Scientist: The surface this nanobody covers is a helical face and the neighboring N-terminal loop of a UPF0223 protein from Bacillota.

The target is: MYDYPLDPSWSIDEITTVIALYNAVEKAYEGGIARHEFMNAYRAFTAIVDSQAMQKQLDRAFEKASSYSIYKVFKEAQKGVEWIQL

The starting binder is: QVQLVESGGGLVQAGGSLRLSCAASGLTLSDNIMGWFRQAPGKEREFVAAITWSGRLYYADSVKGRFTISRDNSKNTQYLQMNSLKPEDTAVYYCAAWQYTDDGGRLRISYWGQGTQVTVSS

Folding the sequences together gives this model.
């Protein structure tokens, strides 16, 4: 049972975007994900959570709930590898 | 052809419980992110709960501790157990399925059920 951070004010599209990012990060740790798939989810996420402070708070809360770090997956994506697996 | 069919709605007194079902055909529940949304009259449709293919659970803050999403893969059916119901839970409840686009690039809700009415009286 996971208590992932979800802002109650988010629209259907925003909830979908955040779930897509959480799922992409989970894939990166659990079996791998294509770089472009992760980056699409990440860019969509940063467009709706445009405060770096809020992005960091959500990353910390997600890591507390899941043990996975959004930031670490993003750093792997920045290396330019086609397939991300942690 | 994909179909999501909700059932289990009805009239219940505050403090009571209901269990909603969403039977799927034309898709496999465990291959998708599945969820529940609700819409009260005059309001926007809002997120209630979701379950991923790996079994991870997501809840709106307003229902945490009261609602439980689950699934039975052998019946290709998901459930929403609703306890400690309040009048503000009155809404049409919709089953939803998220799928990635064919290119794997974007997640979207591809299918909605027709909805089942839940009415909570005081």
């Amino acid at each position: 049972m996971y208590d992932y951070p979800l802002d109650p004010s988010w629209s259907i599209d925003e909830i979908t975007t955040v779930i897509a990012l959480y799922n992409a990060v989970e894939k990166a740790y659990e079996g791998g994900i294509a770089r472009h798939e992760f980056m699409n989810a990440y860019r969509a996420f940063t467009a709706i959570v445009d405060s770096q402070a809020m992005q960091k708070q959500l990353d910390r809360a997600f890591e507390k709930a899941s043990s996975y770090s959004i930031y670490k997956v993003f750093k792997e994506a920045q290396k330019g590898v086609e397939w991300i697996q942690l | 052809q994909v179909q999501l069919v909700e059932s289990g709605g009805g009239l219940v007194q505050a403090g009571g419980s209901l269990r909603l079902s969403c039977a799927a055909s034309g898709l496999t529940l465990s291959d998708n992110i599945m969820g529940w949304f609700r819409q009260a009259p005059g309001k926007e449709r809002e997120f209630v709960a979701a379950i991923t293919w790996s079994g991870r659970l997501y809840y709106a803050d307003s229902v945490k501790g009261r609602f439980t999403i689950s699934r039975d893969n052998s019946k290709n059916t998901q459930y929403l157990q609703m306890n400690s119901l309040k009048p503000e839970d009155t809404a049409v409840y919709y089953c939803a399925a998220w799928q990635y686009t064919d290119d794997g690039g974007r997640l979207r809700i591809s299918y909605w059920g027709q909805g089942t009415q839940v009415t909570v009286s005081s």

Numbering is sequential along each chain, not by an antibody scheme. How do they meet?

Colleague: The binder's framework covers target L6, I12 and I15, its CDR2 loop reaches the target's acidic E26 and E30, and CDR3 lies over target T16 and A20. Every structure and binding effect here is computed by prediction, not measured. Each mutant is compared with the template, the best design so far.

Scientist: Would you classify binding with I109W as increased, decreased or unchanged?

Colleague: Decreased, by prediction. This CDR3 isoleucine only grazes target I12 and T16, and with tryptophan the binder cannot be placed reliably. There may be too little room for the rings.

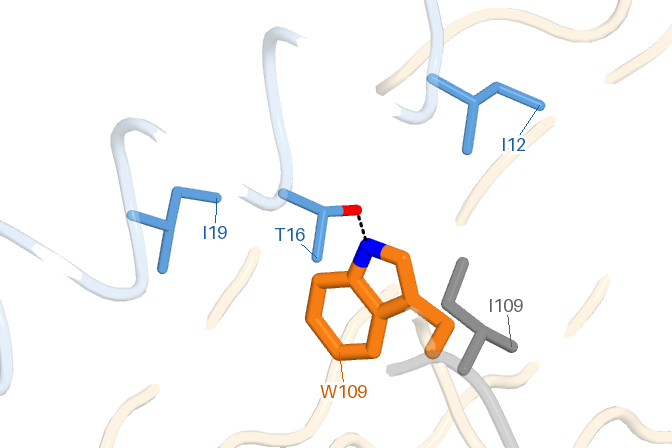
I109W, with the old side chain gray, the new one orange, and target I12, T16 and I19 blue. Here and below, any dashes link polar atoms that lie close in one sampled model; only those that persist from model to model count as bonds in the text.

Scientist: In which direction does I33L push binding?

Colleague: Upward, in the model, so it enters the template. In CDR1, leucine settles against target I19, which isoleucine only brushes, perhaps because leucine branches farther from the backbone. Binder W98 loses its contact with target I19, and binder Y100 its hydrogen bond to target N23.

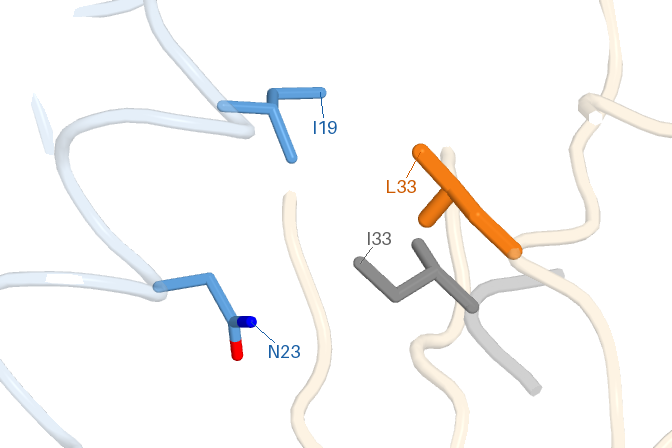
I33L beside target I19 and N23.

Scientist: Does Y58N/I109L compromise recognition of the target?

Colleague: Yes, predicted recognition suffers badly. In CDR2, Y58 lies against target Y4, L6, I19 and Y22 and hydrogen-bonds to E26, while binder I109 touches target I12. The mutant has no dependable placement, and neither change can be blamed alone.

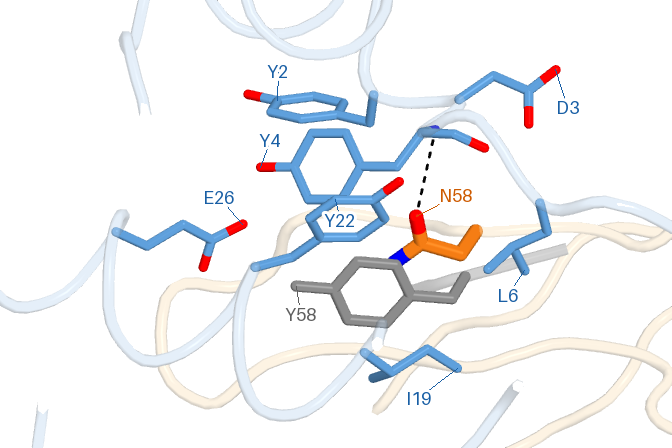
Y58N among target Y4, L6, I19, Y22 and E26.

Scientist: Can you tell me whether R56A/Y59V improves or worsens binding?

Colleague: It is predicted to worsen it. In CDR2, R56 forms salt bridges with target E26 and E30, whereas Y59 only skims target Y4 and L6. Losing the charge is a plausible cause, but the changes come together and the resulting arrangement is uncertain.

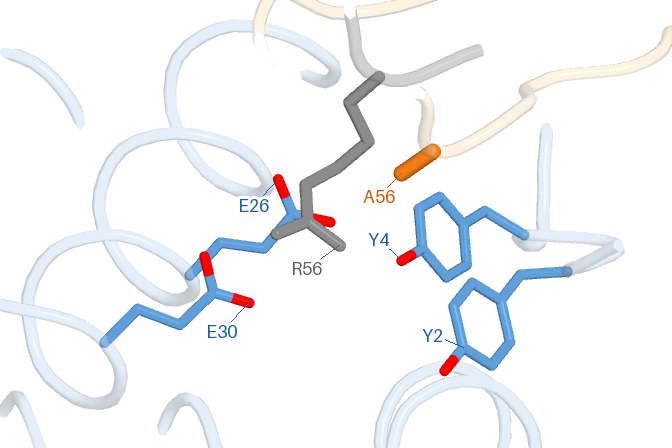
R56A near target Y2, Y4, E26 and E30.

Scientist: I wonder whether R106F makes this a weaker binder.

Colleague: Stronger, in fact, as modelled, and it is kept. This CDR3 arginine has no lasting contact, while phenylalanine offers target A44 a nonpolar partner. The binder also shifts, bringing its L33 against target A20 and N23 and its Y58 off target I19, so the gain may not be purely local.

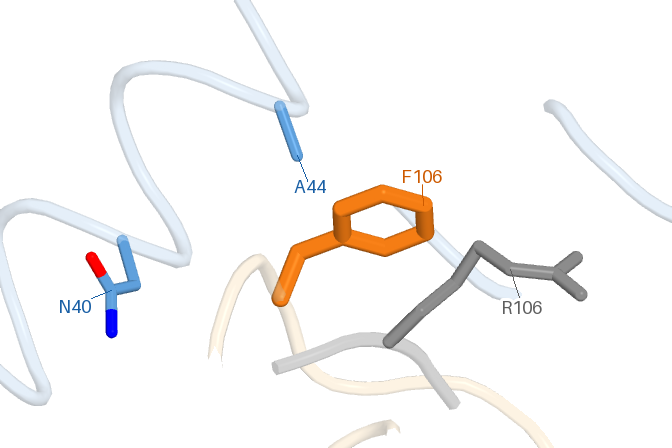
R106F beside target N40 and A44.

Scientist: Does the binder bind better with Y58F?

Colleague: No, it is expected to bind far worse. The change removes only the hydroxyl that bonds to target E26, yet no trustworthy complex emerges. That suggests the bond matters in this template.

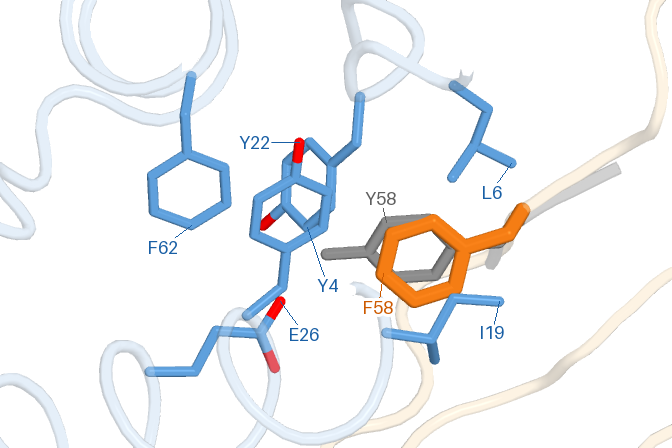
Y58F among target Y4, L6, I19, Y22 and E26.

Scientist: How would you classify binding with L33Y?

Colleague: Greatly decreased, by prediction. Leucine nestles against target I19, A20 and N23, whereas tyrosine leaves the binder's position unresolved. Its ring is probably too large for that spot on the helix.

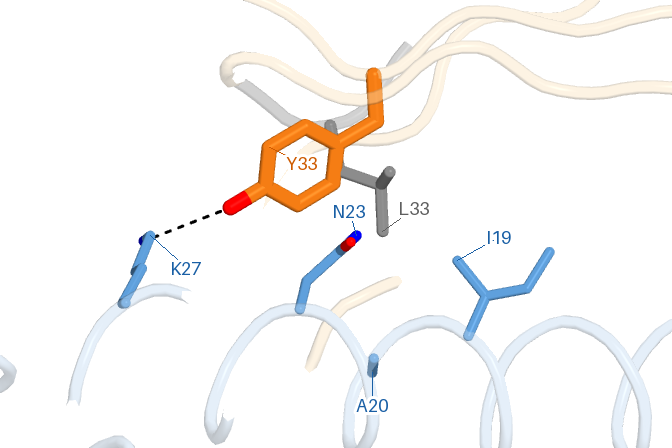
L33Y facing target I19, A20, N23 and K27.

Scientist: Which way does L33H push binding?

Colleague: Downward, in the model. Histidine still meets target A20 and N23 but loses I19, and binder T52 loses its hydrogen bond to target E26. A polar ring seems a poorer partner than leucine for the target's isoleucine.

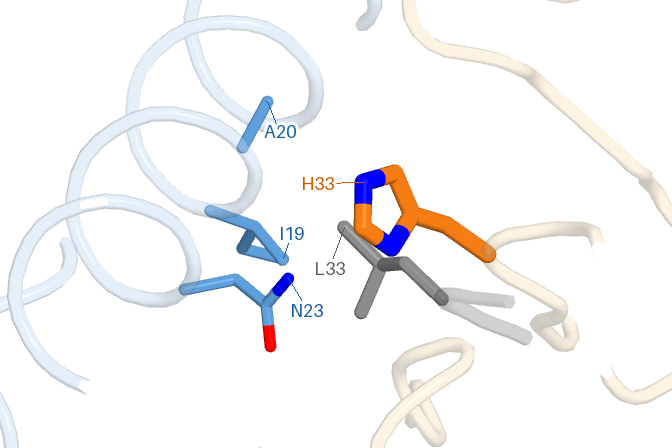
L33H facing target I19, A20 and N23.

Scientist: Does R56P compromise recognition?

Colleague: Yes, severely, the prediction says. Arginine now hydrogen-bonds to target Y4 and Y68 and pairs with E30. Proline can do none of this and may distort the loop, though the mutant's contacts are too uncertain to read.

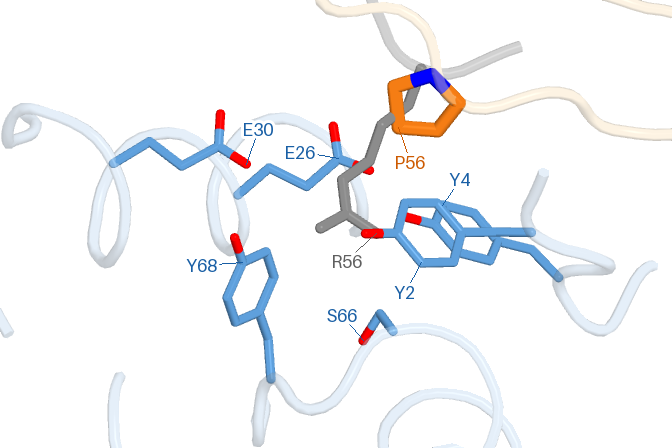
R56P near target Y4, E26, E30 and Y68.

Scientist: Does W53Y improve or worsen binding?

Colleague: Neither; it looks neutral in the model, so the template stays. Tyrosine keeps this CDR2 position's backbone hydrogen bond to target N23 and its contact with K27. Tryptophan's extra reach to target E30 and G31 appears dispensable.

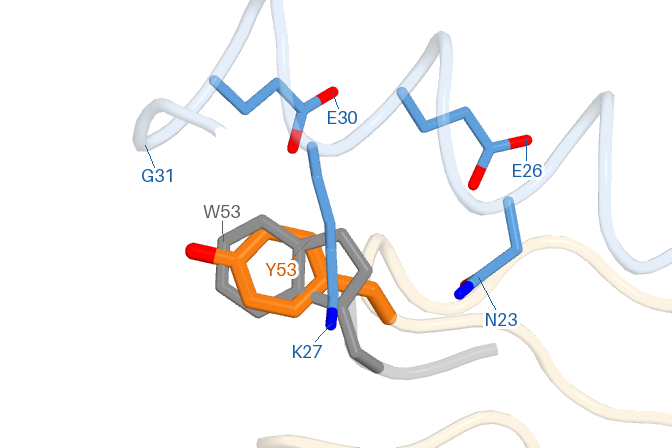
W53Y beside target N23, K27, E30 and G31.

Scientist: Might T52P/F106Q make a weaker binder?

Colleague: Yes, weaker, as computed. In CDR2, T52 touches target N23 and bonds to E26, while binder F106 covers target A44. Neither replacement holds a contact, and the binder shifts. Either loss could be responsible.

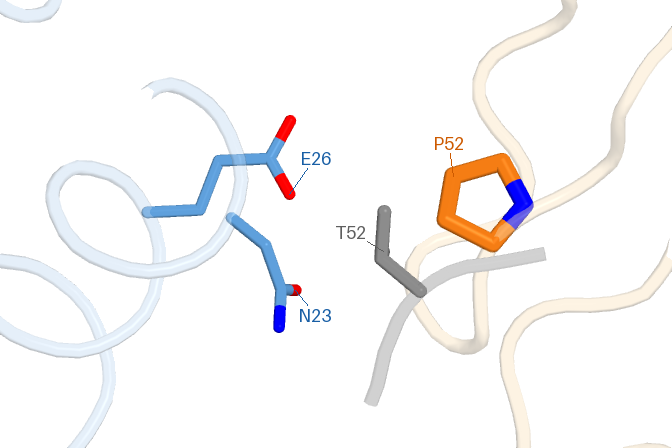
T52P beside target N23 and E26.

Scientist: Is binding better with R56N?

Colleague: No, it is predicted to be far worse. Asparagine hydrogen-bonds to target E26, but the salt bridge with target E30 and the bonds to Y4 and Y68 are gone. Binder W53 also loses its backbone bond to target N23. A short, neutral amide apparently cannot replace arginine's reach and charge.

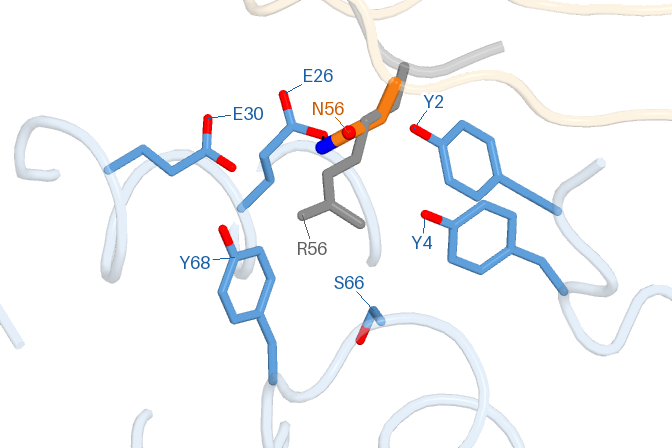
R56N near target Y4, E26, E30 and Y68.

Scientist: Is binding increased, decreased or unchanged with W53T?

Colleague: Increased, by prediction, and this becomes the template. Threonine gives up target K27, E30 and G31 but adds a side-chain hydrogen bond to target N23 alongside the backbone one. A small polar group seems more useful here than an aromatic ring, even though binder S54 and Y100 lose hydrogen bonds.

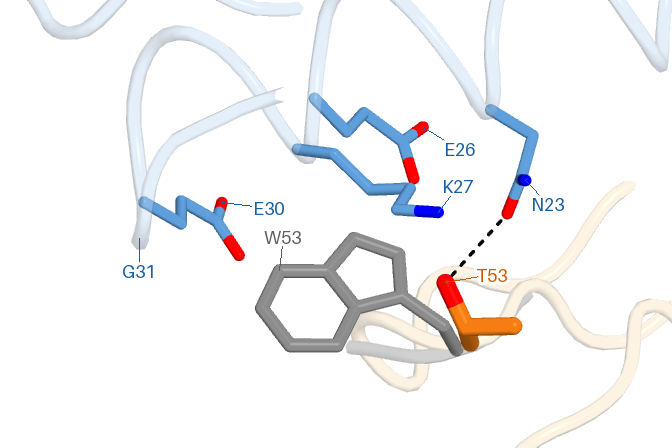
W53T beside target N23, K27, E30 and G31.

Scientist: In which direction does L57T/Y58F push binding?

Colleague: Upward, in the model, and both changes are kept. In CDR2, L57 only grazes target Y4, whereas T57 forms a backbone-to-backbone hydrogen bond with target Y2. Binder F58 lets go of target E26 and Y22, keeps Y4 and L6, and gains I19, while binder S54 regains its bond to target E26. Y58F alone does badly in an earlier template, so its effect seems to depend on its neighbors, perhaps binder T57 or T53.

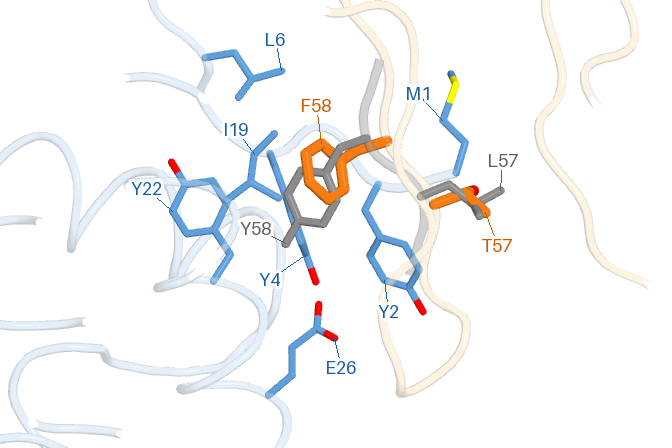
L57T/Y58F among target Y2, Y4, L6, I19, Y22 and E26.

Scientist: Does Y100M compromise recognition?

Colleague: Yes, predicted recognition drops sharply. This CDR3 tyrosine rests on target E37 and hydrogen-bonds to it. Methionine has no hydroxyl and touches target N40 instead, while binder L33 loses target I19. The bond to the glutamate may help keep the whole binder seated.

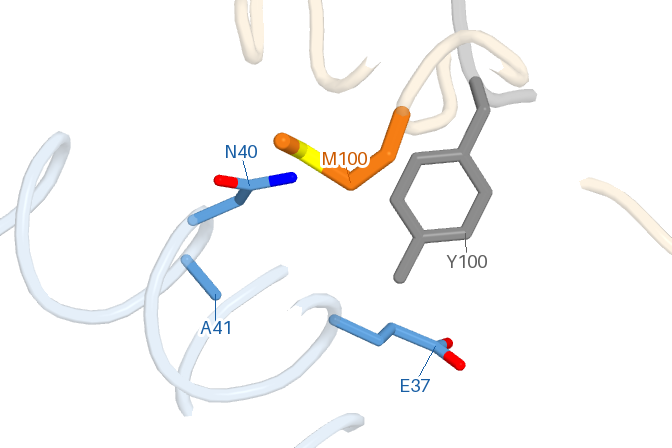
Y100M near target E37, N40 and A41.

Scientist: Can you tell me whether L107W improves or worsens binding?

Colleague: It worsens it greatly, as computed. Leucine at this CDR3 position covers target A20. Tryptophan keeps that and adds target E37 and A41, although binder F106 loses target N40. Crowding is possible, but the contacts do not explain so large a drop.

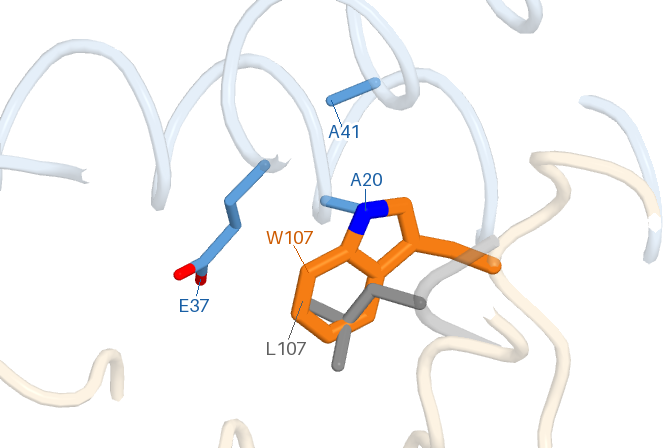
L107W beside target A20, E37 and A41.

Scientist: I wonder whether T101D/D102T makes this a weaker binder.

Colleague: Not weaker; it is expected to be stronger, and the pair enters the template. Neither CDR3 position keeps a contact with the target before or after, so the contacts offer no explanation. Moving the negative charge might affect the loop's shape, but that is a guess.

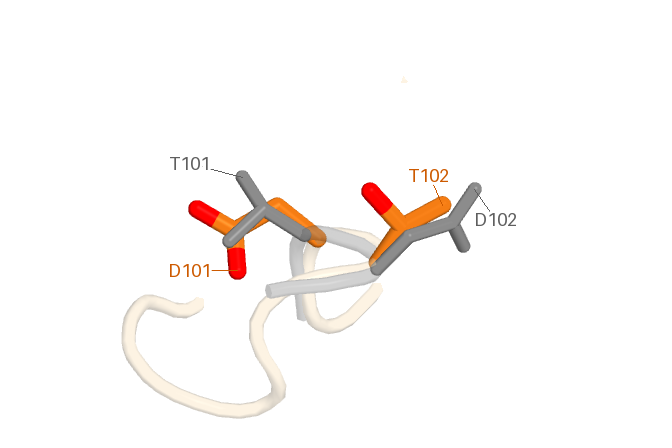
T101D/D102T, with no target residue close enough to be drawn.

Scientist: Does the binder bind better with S54Y?

Colleague: No, far worse, in the model. This CDR2 serine hydrogen-bonds to target E26. Tyrosine spreads over target E26, K27 and E30 without that bond. Binder R56 loses its salt bridge with target E30, and binder T57 and Y100 lose their bonds to target Y2 and E37. The bulky ring probably upsets the surrounding polar network.

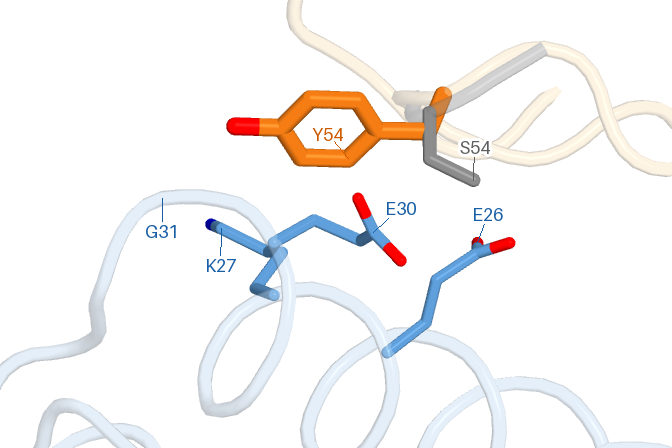
S54Y beside target E26, K27, E30 and G31.

Scientist: How would you classify binding with W98N?

Colleague: Greatly decreased, by prediction. This CDR3 tryptophan lies on target T16 and I19 and hydrogen-bonds to the backbone of T16. Asparagine scarcely reaches target T16, and binder R56 again loses its salt bridge with target E30. The amide is likely too small and polar to cover this part of the helix.

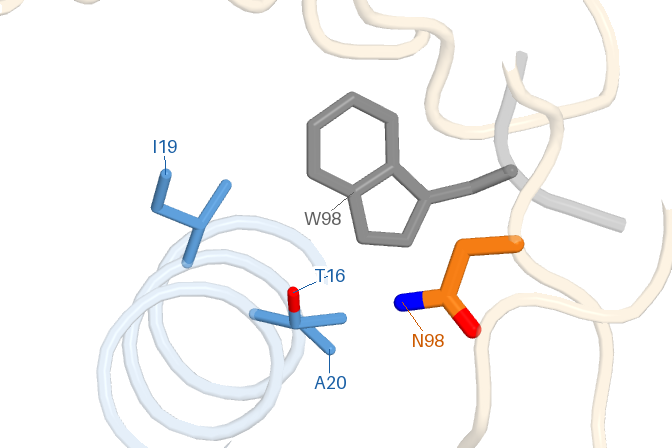
W98N near target T16, I19 and A20.

Scientist: Which design is best overall?

Colleague: The one carrying I33L/W53T/L57T/Y58F/T101D/D102T/R106F. It is predicted to bind far better than the start, with a confidently modelled interface.

Its sequence is: QVQLVESGGGLVQAGGSLRLSCAASGLTLSDNLMGWFRQAPGKEREFVAAITTSGRTFYADSVKGRFTISRDNSKNTQYLQMNSLKPEDTAVYYCAAWQYDTDGGFLRISYWGQGTQVTVSS

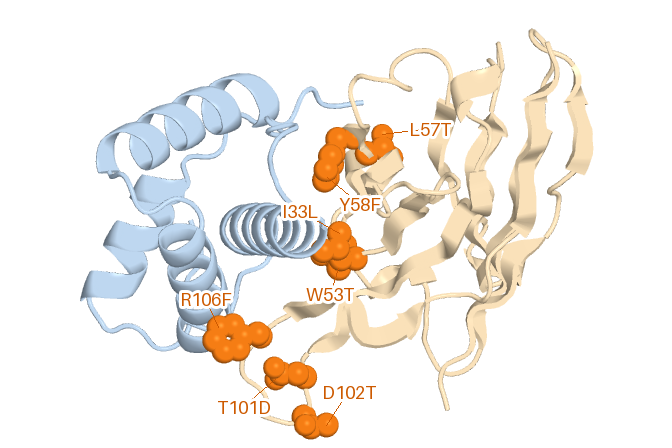
The whole final complex, with the target pale blue, the binder pale orange, and side chains that differ from the start as orange spheres.

Scientist: So what does this target want from a binder?

Colleague: The predictions favor nonpolar cover for target L6, I12, I15 and I19, supplied by the binder's framework, including F37 and F47, together with L33, W98 and an aromatic ring at 58. Phenylalanine there succeeds only in the company of binder T53 and T57. They also favor binder F106 over target A44, and L107 over target A20.

On the polar side, they favor small hydroxyl side chains at binder 52, 53 and 54 for target N23 and E26, a long, positive arginine at 56 for target E30, and a tyrosine at 100 for target E37. They disfavor bulky rings at binder 33, 54, 107 and 109, and the loss of binder R56, W98 or Y100. Touching more of the target does not by itself raise predicted binding.